# Fitting a nanobody to a bacterial immunity protein

The target is immunity protein 8 of a polymorphic toxin system from an unclassified Frondihabitans, or possibly one domain of that protein.

Target sequence: MTSQWTVQRFFDEIVPSAVLPAIATLLTPSERASVRIRIVDWEGADVSGETPIGENELMLEVTVLGEACGQYLFAPESVEEFERRFYNGLQDFISESTFGWGQLRGPVLPLSLDES

Starting nanobody: QVQLVESGGGLAKPGGSLRLSCVATGTGFTIYIAGWYRQAPGKDRELVAEIDSGGTTNYADSVKGRFTISRDDAKNAVYLQMSDLKSEDTAVYYCNILLIVRPNSRPPVSAYWGQGTRVTVSS

Predicted complex (target, then binder):
Amino acid sequence: MTSQWTVQRFFDEIVPSAVLPAIATLLTPSERASVRIRIVDWEGADVSGETPIGENELMLEVTVLGEACGQYLFAPESVEEFERRFYNGLQDFISESTFGWGQLRGPVLPLSLDES
Amino acid sequence: QVQLVESGGGLAKPGGSLRLSCVATGTGFTIYIAGWYRQAPGKDRELVAEIDSGGTTNYADSVKGRFTISRDDAKNAVYLQMSDLKSEDTAVYYCNILLIVRPNSRPPVSAYWGQGTRVTVSS
């Protein structure tokens, strides 16, 4: 996907289709009942919906039971590439977290959908 | 600025019924997943029932067939109909709602808890 993304468009399209389903798959009900999701700048502050995603230093921050992980938002990155990266990153975060230490949860997804 | 207002708890006899309500105050949000949790004295908080945006439900085994979760998005409300109550259902019940708030609000997605409503089932 090469269209320009804003924070608004990301929350309208990507969060419901990729982020929240991964959370529903990989977290227990009690864990996801603690979830907070933000997009923040390099200072950790929330940004406006009009903020462009890409070359900016923006991070998707997911907090679960008081522990946070961040995933940089890249451009160019397709929706499908982001979906896999987020899912795998959430799996890794859980395995390193105090609440999910050492657990591999959910199906393991391929590292890339692209063909060589 | 979002607050959850719970109601409907109280005292019931075994075999009785109660209906819990949870209303999210405010505007400019969408409920993604809503659920009811409970915590009995000396126990961890556990899921009772949850309902997603498509209406798909999930129930704890101990309440299947007796409890029904529902939602009314026009009222920003989530309900738990409890039937055939047992002493084991005695607990504080908490509503939890994962909200999607439009950008320019902090945080854009967040889970909110109610303050809890007590349910006591005794002979």
């Amino acid at each position: 996907m090469t269209s320009q993304w804003t924070v608004q468009r990301f929350f309208d399209e990507i969060v419901p289709s990729a982020v929240l389903p991964a959370i529903a798959t990989l977290l227990t009900p009690s864990e996801r009942a603690s979830v907070r999701i933000r997009i923040v700048d390099w200072e950790g502050a929330d940004v406006s919906g009009e903020t462009p995603i890409g070359e900016n230093e923006l991070m998707l921050e997911v907090t679960v039971l008081g522990e946070a992980c961040g995933q940089y938002l890249f451009a160019p990155e397709s929706v499908e590439e982001f979906e896999r990266r987020f899912y795998n990153g959430l799996q890794d975060f859980i395995s390193e977290s105090t609440f999910g230490w050492g657990q591999l949860r959910g199906p393991v997804l391929p590292l890339s959908l692209d063909e060589s | 600025q979002v607050q959850l207002v719970e109601s409907g708890g109280g005292l019931a006899k075994p075999g009785g019924s109660l209906r819990l309500s949870c209303v999210a105050t405010g505007t400019g949000f969408t409920i993604y997943i809503a659920g009811w949790y409970r915590q009995a004295p000396g126990k961890d908080r556990e899921l009772v029932a949850e309902i997603d945006s498509g209406g798909t439900t999930n129930y704890a085994d101990s309440v299947k067939g007796r409890f029904t979760i529902s939602r009314d998005d026009a009222k920003n409300a989530v309900y738990l109909q409890m039937s055939d109550l047992k002493s084991e259902d005695t607990a504080v019940y908490y509503c939890n709602i994962l909200l999607i708030v439009r950008p320019n609000s902090r945080p854009p997605v967040s889970a909110y808890w109610g303050q809890g409503t007590r349910v006591t089932v005794s002979s």

The site on the target spans helical residues such as F11, L20, R32 and A33, a strand from R36 to R38, and loop residues including D46 and G49. Numbering is sequential along each chain, with no antibody scheme, and CDR1 to CDR3 are the nanobody's variable loops.

Every structure and outcome here comes from computer prediction, and none from experiment. Each mutant swaps binder residues in the running best, initially the starting nanobody, and is carried forward only if it improves on it.

## E50->S and S110->A

Q: What happens with E50->S in CDR2 and S110->A in CDR3?

A: The pair is expected to hurt. E50 forms a salt bridge with target R32, which short, neutral serine cannot replace. A110 still rests against target R36 but lacks the hydroxyl that hydrogen-bonds to it. Either loss could matter.

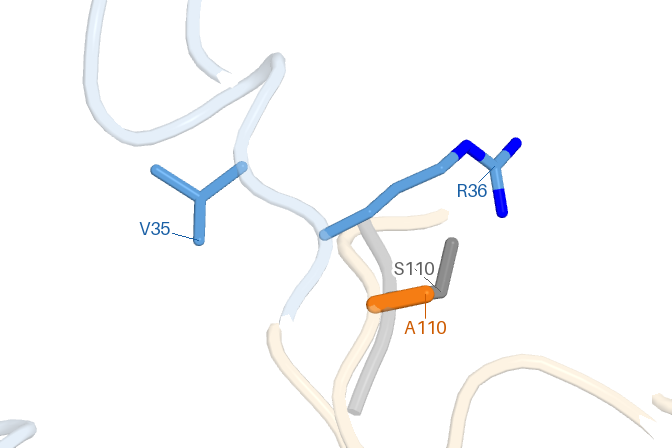
S110->A beside target V35 and R36, with the old side chain gray, the new one orange and the target's residues blue. The close-ups each come from a single predicted structure, whose polar contacts are dashed; the text goes by what most predictions agree on, which may be fewer bonds.

## I33->L and L98->G

Q: How about I33->L in CDR1 with L98->G in CDR3?

A: These swaps are expected to hurt badly, and the nanobody can no longer be placed reliably. Beforehand, I33 only grazes target R32, and L98 grazes target L20 and V35. Such light contacts hardly explain the result, so these side chains may also support the binder's own shape.

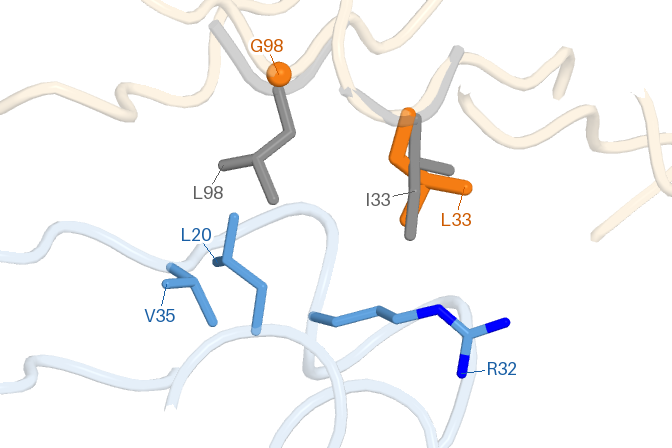
L98->G and I33->L near target L20, R32 and V35, with the mutant laid onto the earlier design's pose.

## Y32->I and V109->W

Q: What follows from Y32->I in CDR1 and V109->W in CDR3?

A: Together they are expected to hurt severely, leaving no trustworthy binding arrangement. In the running best, Y32 lies against target L20, while V109 meets target F11 and I37 and shares a backbone hydrogen bond with the latter. Bulky tryptophan may disturb that pairing.

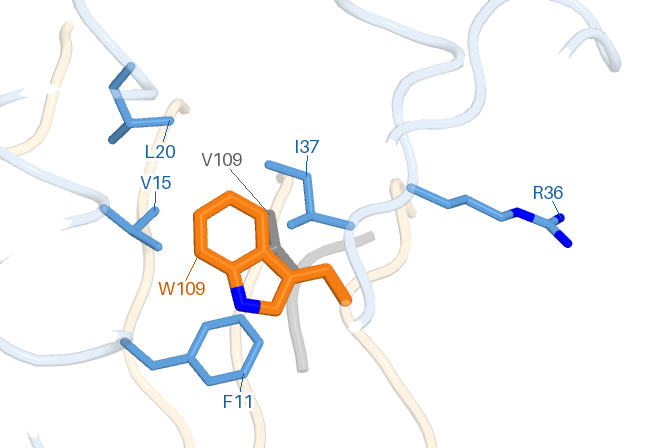
V109->W among target F11, V15, L20 and I37.

## S105->G and S110->G

Q: What do two CDR3 glycines, S105->G and S110->G, do?

A: They are expected to help, and this mutant becomes the running best. Position 105 has no stable target contact either way, and G110 gives up the hydrogen bond to target R36. Meanwhile, binder L98 settles against target L20, and binder P108 leaves target F11. Glycine allows backbone angles that serine resists, which may let the loop sit more comfortably.

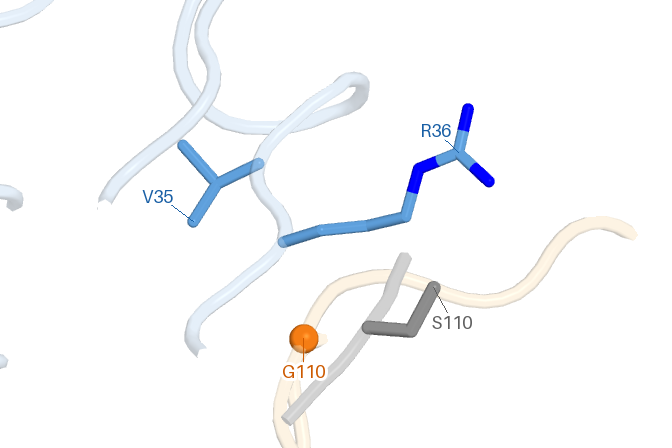
S110->G next to target V35 and R36.

## I33->Y and I100->K

Q: How does I33->Y in CDR1 fare with I100->K in CDR3?

A: This combination is expected to hurt. Position 33 shifts from target R32 to target L20. Position 100 trades nonpolar contact with target P16 and L20 for contact with target F11 and a salt bridge to target D12. Binder Y32 gains contacts, but L98 loses target L20 and W113 loses its hydrogen bond to target A33. A new salt bridge may not repay such losses.

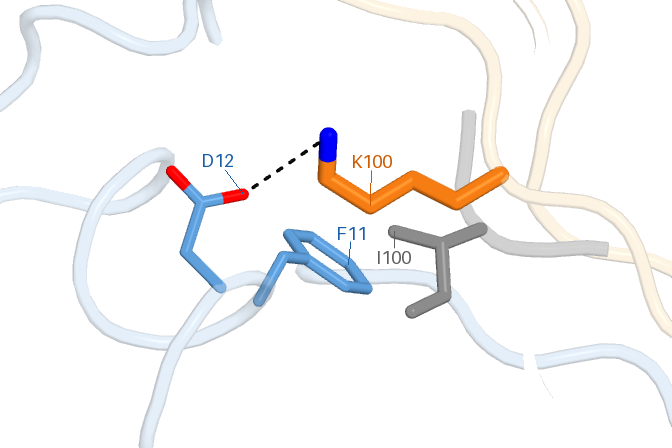
I100->K with target F11 and D12, the old binder laid onto the new pose.

## I33->D and N96->F

Q: And I33->D in CDR1 with N96->F in CDR3?

A: The swaps are expected to hurt greatly, and no convincing complex emerges. In the running best, I33 leans on target R32, and N96 hydrogen-bonds to the backbone of target A33. Phenylalanine's side chain cannot make that bond, and aspartate may be costly to bury, even near an arginine.

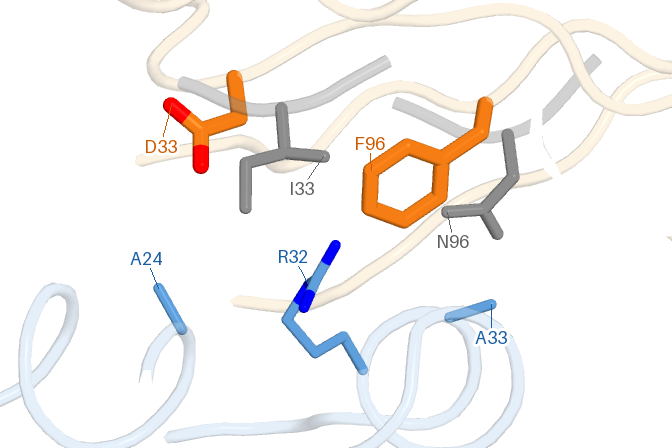
I33->D and N96->F near target A24, R32 and A33.

## I33->Y and V109->Y

Q: What comes of I33->Y in CDR1 plus V109->Y in CDR3?

A: They are expected to hurt heavily, leaving the binder's placement uncertain. Large rings replace the compact side chains that meet target R32 (from I33) and target F11 and I37 (from V109). Crowding at either spot is plausible.

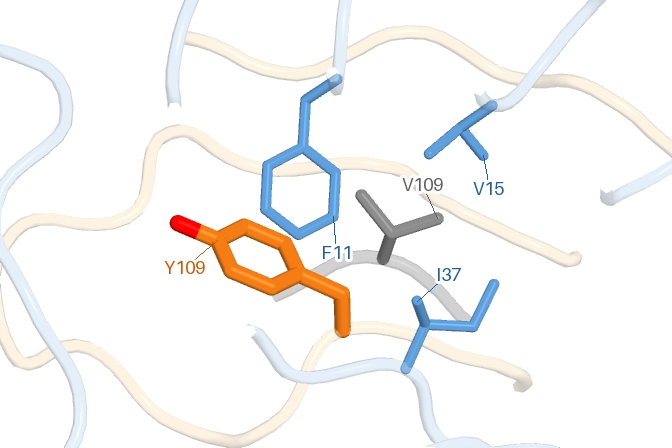
V109->Y beside target F11, V15 and I37.

## E50->Y and N58->Y

Q: What if CDR2 takes E50->Y and N58->Y?

A: This is expected to hurt a great deal, with no dependable docking. N58 has no lasting target contact to lose, whereas E50 pairs with target R32. Both mutants lacking that negative charge do worse, which suggests it matters, though neither isolates it.

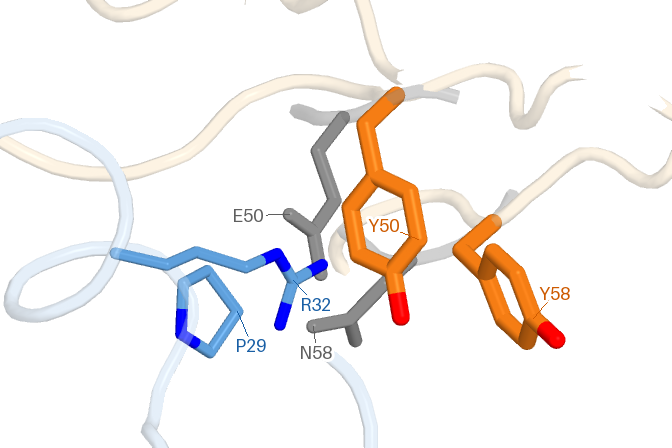
E50->Y and N58->Y with target P29 and R32.

## Y32->V and G110->M

Q: Where do Y32->V in CDR1 and G110->M in CDR3 lead?

A: They are expected to hurt. V32 still meets target L20, and M110 lies against target R36. Binder P107 gains target R36 and R38, and L98 shifts from target L20 to V35, but I33 loses target R32 and I100 loses target P16. Extra contact along the strand may come at the helices' expense.

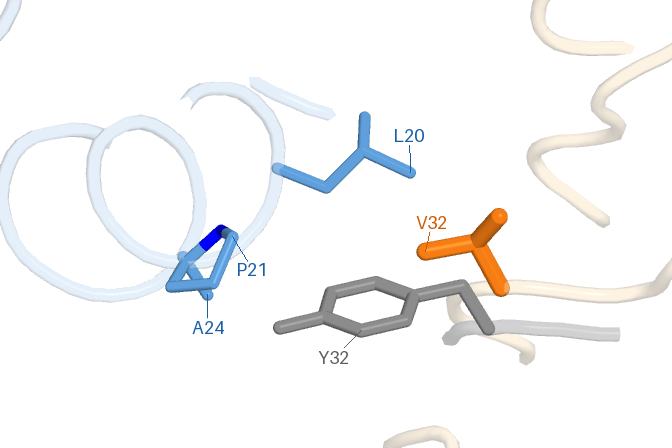
Y32->V near target L20, P21 and A24.

## P107->Y and P108->F

Q: What is the effect of P107->Y and P108->F in CDR3?

A: The pair is expected to help greatly, giving a new running best. Neither proline holds a steady contact by this stage. Y107 now reaches target Q8, F11 and G49, while F108 lies against target R38. Binder G105 also gains a backbone hydrogen bond with target G49, although a few helix contacts elsewhere lapse. Aromatic rings suit both phenylalanine and arginine's flat charged group, and removing prolines may also free the loop.

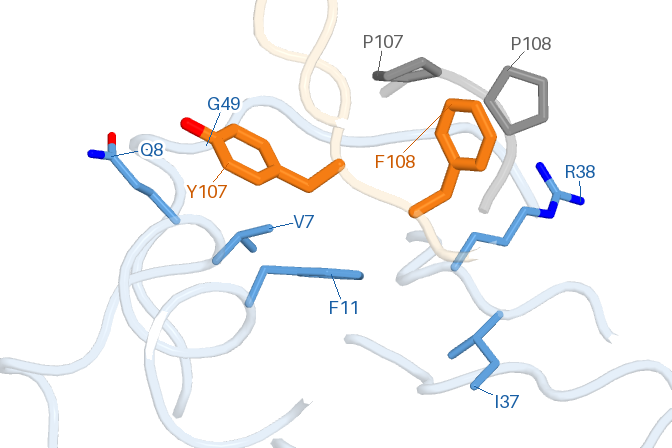
P107->Y and P108->F with target Q8, F11, R38 and G49, the old binder laid onto the new pose.

## G28->T and P103->D

Q: How about G28->T in CDR1 and P103->D in CDR3?

A: These swaps are expected to help, and both join the running best. Neither position touches the target consistently, just before or after the change, so contacts do not explain the gain.

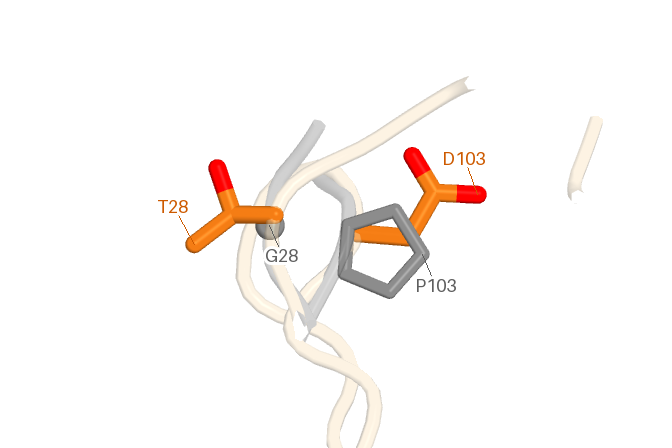
G28->T and P103->D, with no target residue close enough to draw.

## N96->Y and R106->K

Q: What do N96->Y and R106->K do in CDR3?

A: They are expected to hurt sharply. Y96 still touches target A33 but loses the hydrogen bond to its backbone. K106 keeps arginine's charge yet loses the salt bridge to target D46, perhaps because it lacks the reach and forked tip. New contacts with target P29 and S30 do not compensate.

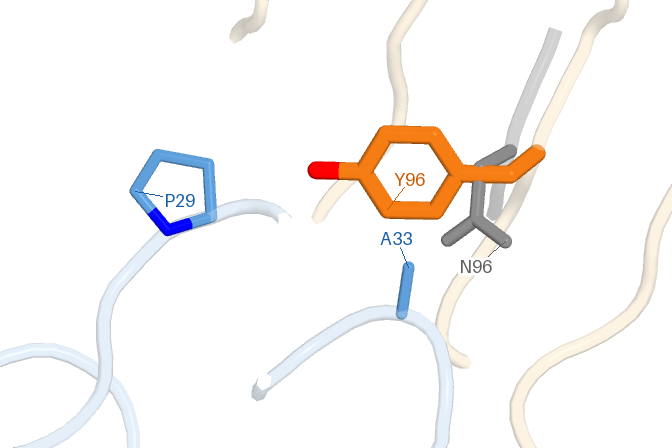
N96->Y beside target P29 and A33.

## N96->T and L98->V

Q: What about N96->T and L98->V, both in CDR3?

A: Shortening these side chains is expected to hurt. T96 merely brushes target A33, without asparagine's hydrogen bond, and V98 only skims target V35, where leucine sits snugly. Binder F108 also loses target R38. Both replacements seem to lack reach.

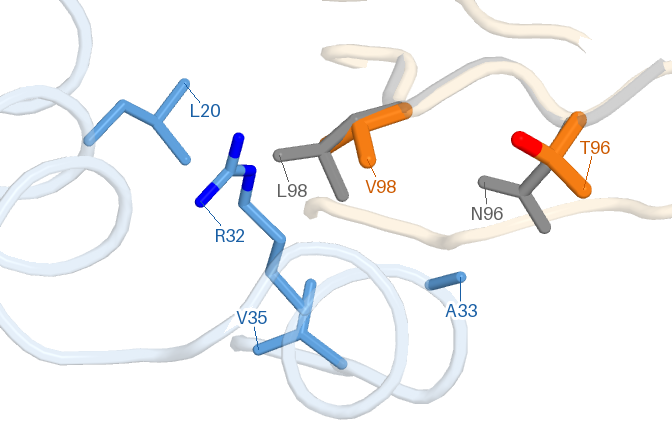
L98->V and N96->T among target L20, R32, A33 and V35.

## Y32->F and F108->Y

Q: What results from Y32->F in CDR1 and F108->Y in CDR3?

A: Little difference is expected, and the running best stays. F32 keeps target L20 and adds target P21, while Y108 keeps target R38. Elsewhere, binder I33 gains a contact as framework Y37 and W113 each lose one. The rings may matter more than their hydroxyls.

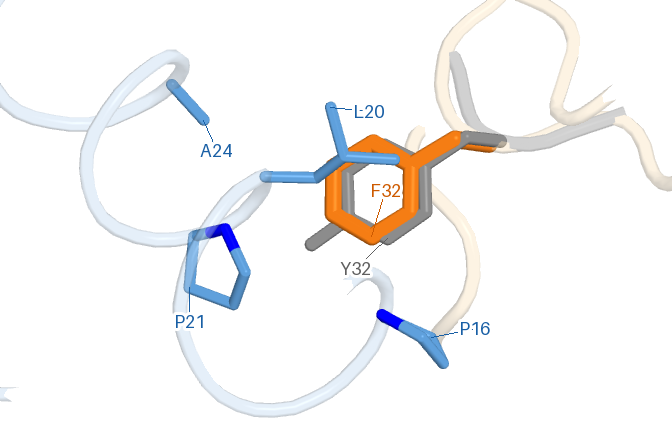
Y32->F near target P16, L20, P21 and A24.

## V109->W and Y112->R

Q: How does CDR3 respond to V109->W with Y112->R?

A: The change is expected to hurt badly. W109 keeps valine's contacts with target L20 and I37 and adds target F11, V15 and P16, while R112 loses tyrosine's faint touch on target R36. However, binder L98 leaves target V35, I100 moves from target L20 to F11, and G105 loses its bond to target G49. Tryptophan may win its contacts by displacing its neighbors.

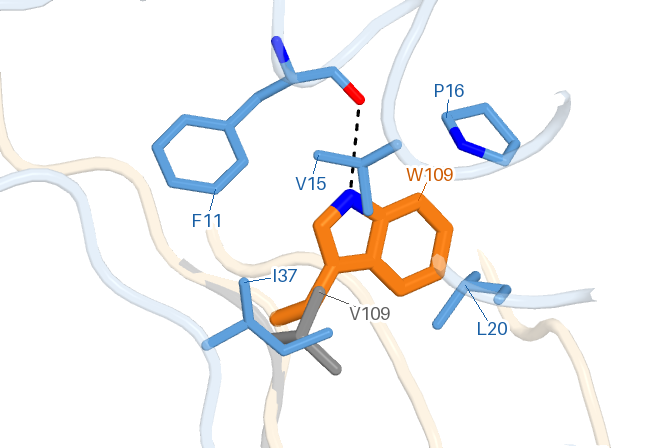
V109->W among target F11, V15, P16, L20 and I37.

## F108->I and V109->T

Q: What happens with F108->I and V109->T in CDR3?

A: These are expected to hurt severely. I108 only grazes target R38, where the ring makes firm contact. T109 keeps the backbone bond to target I37 but trades target L20 for V15. Threonine matches valine's shape, yet its hydroxyl probably suits this greasy patch poorly.

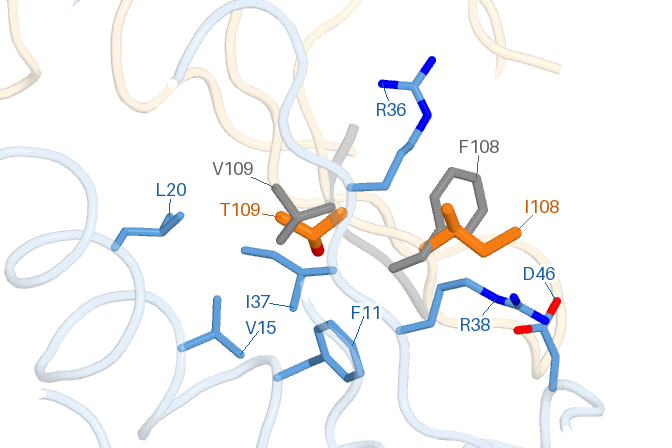
V109->T and F108->I near target V15, L20, I37 and R38.

## The resulting design

The overall best carries G28->T, P103->D, S105->G, P107->Y, P108->F and S110->G. Together these are expected to help greatly relative to the start, and the interface is predicted with confidence.

Final sequence: QVQLVESGGGLAKPGGSLRLSCVATGTTFTIYIAGWYRQAPGKDRELVAEIDSGGTTNYADSVKGRFTISRDDAKNAVYLQMSDLKSEDTAVYYCNILLIVRDNGRYFVGAYWGQGTRVTVSS

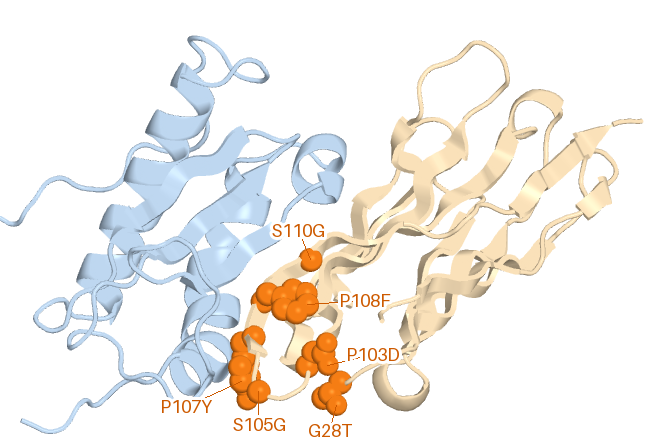
The final complex, with the target pale blue, the binder pale orange and side chains that differ from the start as orange spheres.

## What this target wants

Because every mutant carries two swaps, single-position lessons are inferences. The predictions favor a CDR3 whose backbone pairs with target I37 and V35 through V109 and A111. They favor aromatic rings at binder positions 107 and 108, facing target F11 and R38, and glycines at 105 and 110. Binder Y32, L98 and I100 supply nonpolar surface for the patch around target L20 and V35, while framework Y37, L47 and W113 cover target P29 and A33.

The favored polar partners are binder E50 for target R32, N96 for the backbone of target A33, and R106 for target D46. Binder R102, never swapped, pairs with target D12.

The predictions disfavor removing the charge at binder position 50, replacing I33 or N96, shortening L98, or putting a bulky or polar side chain in place of V109.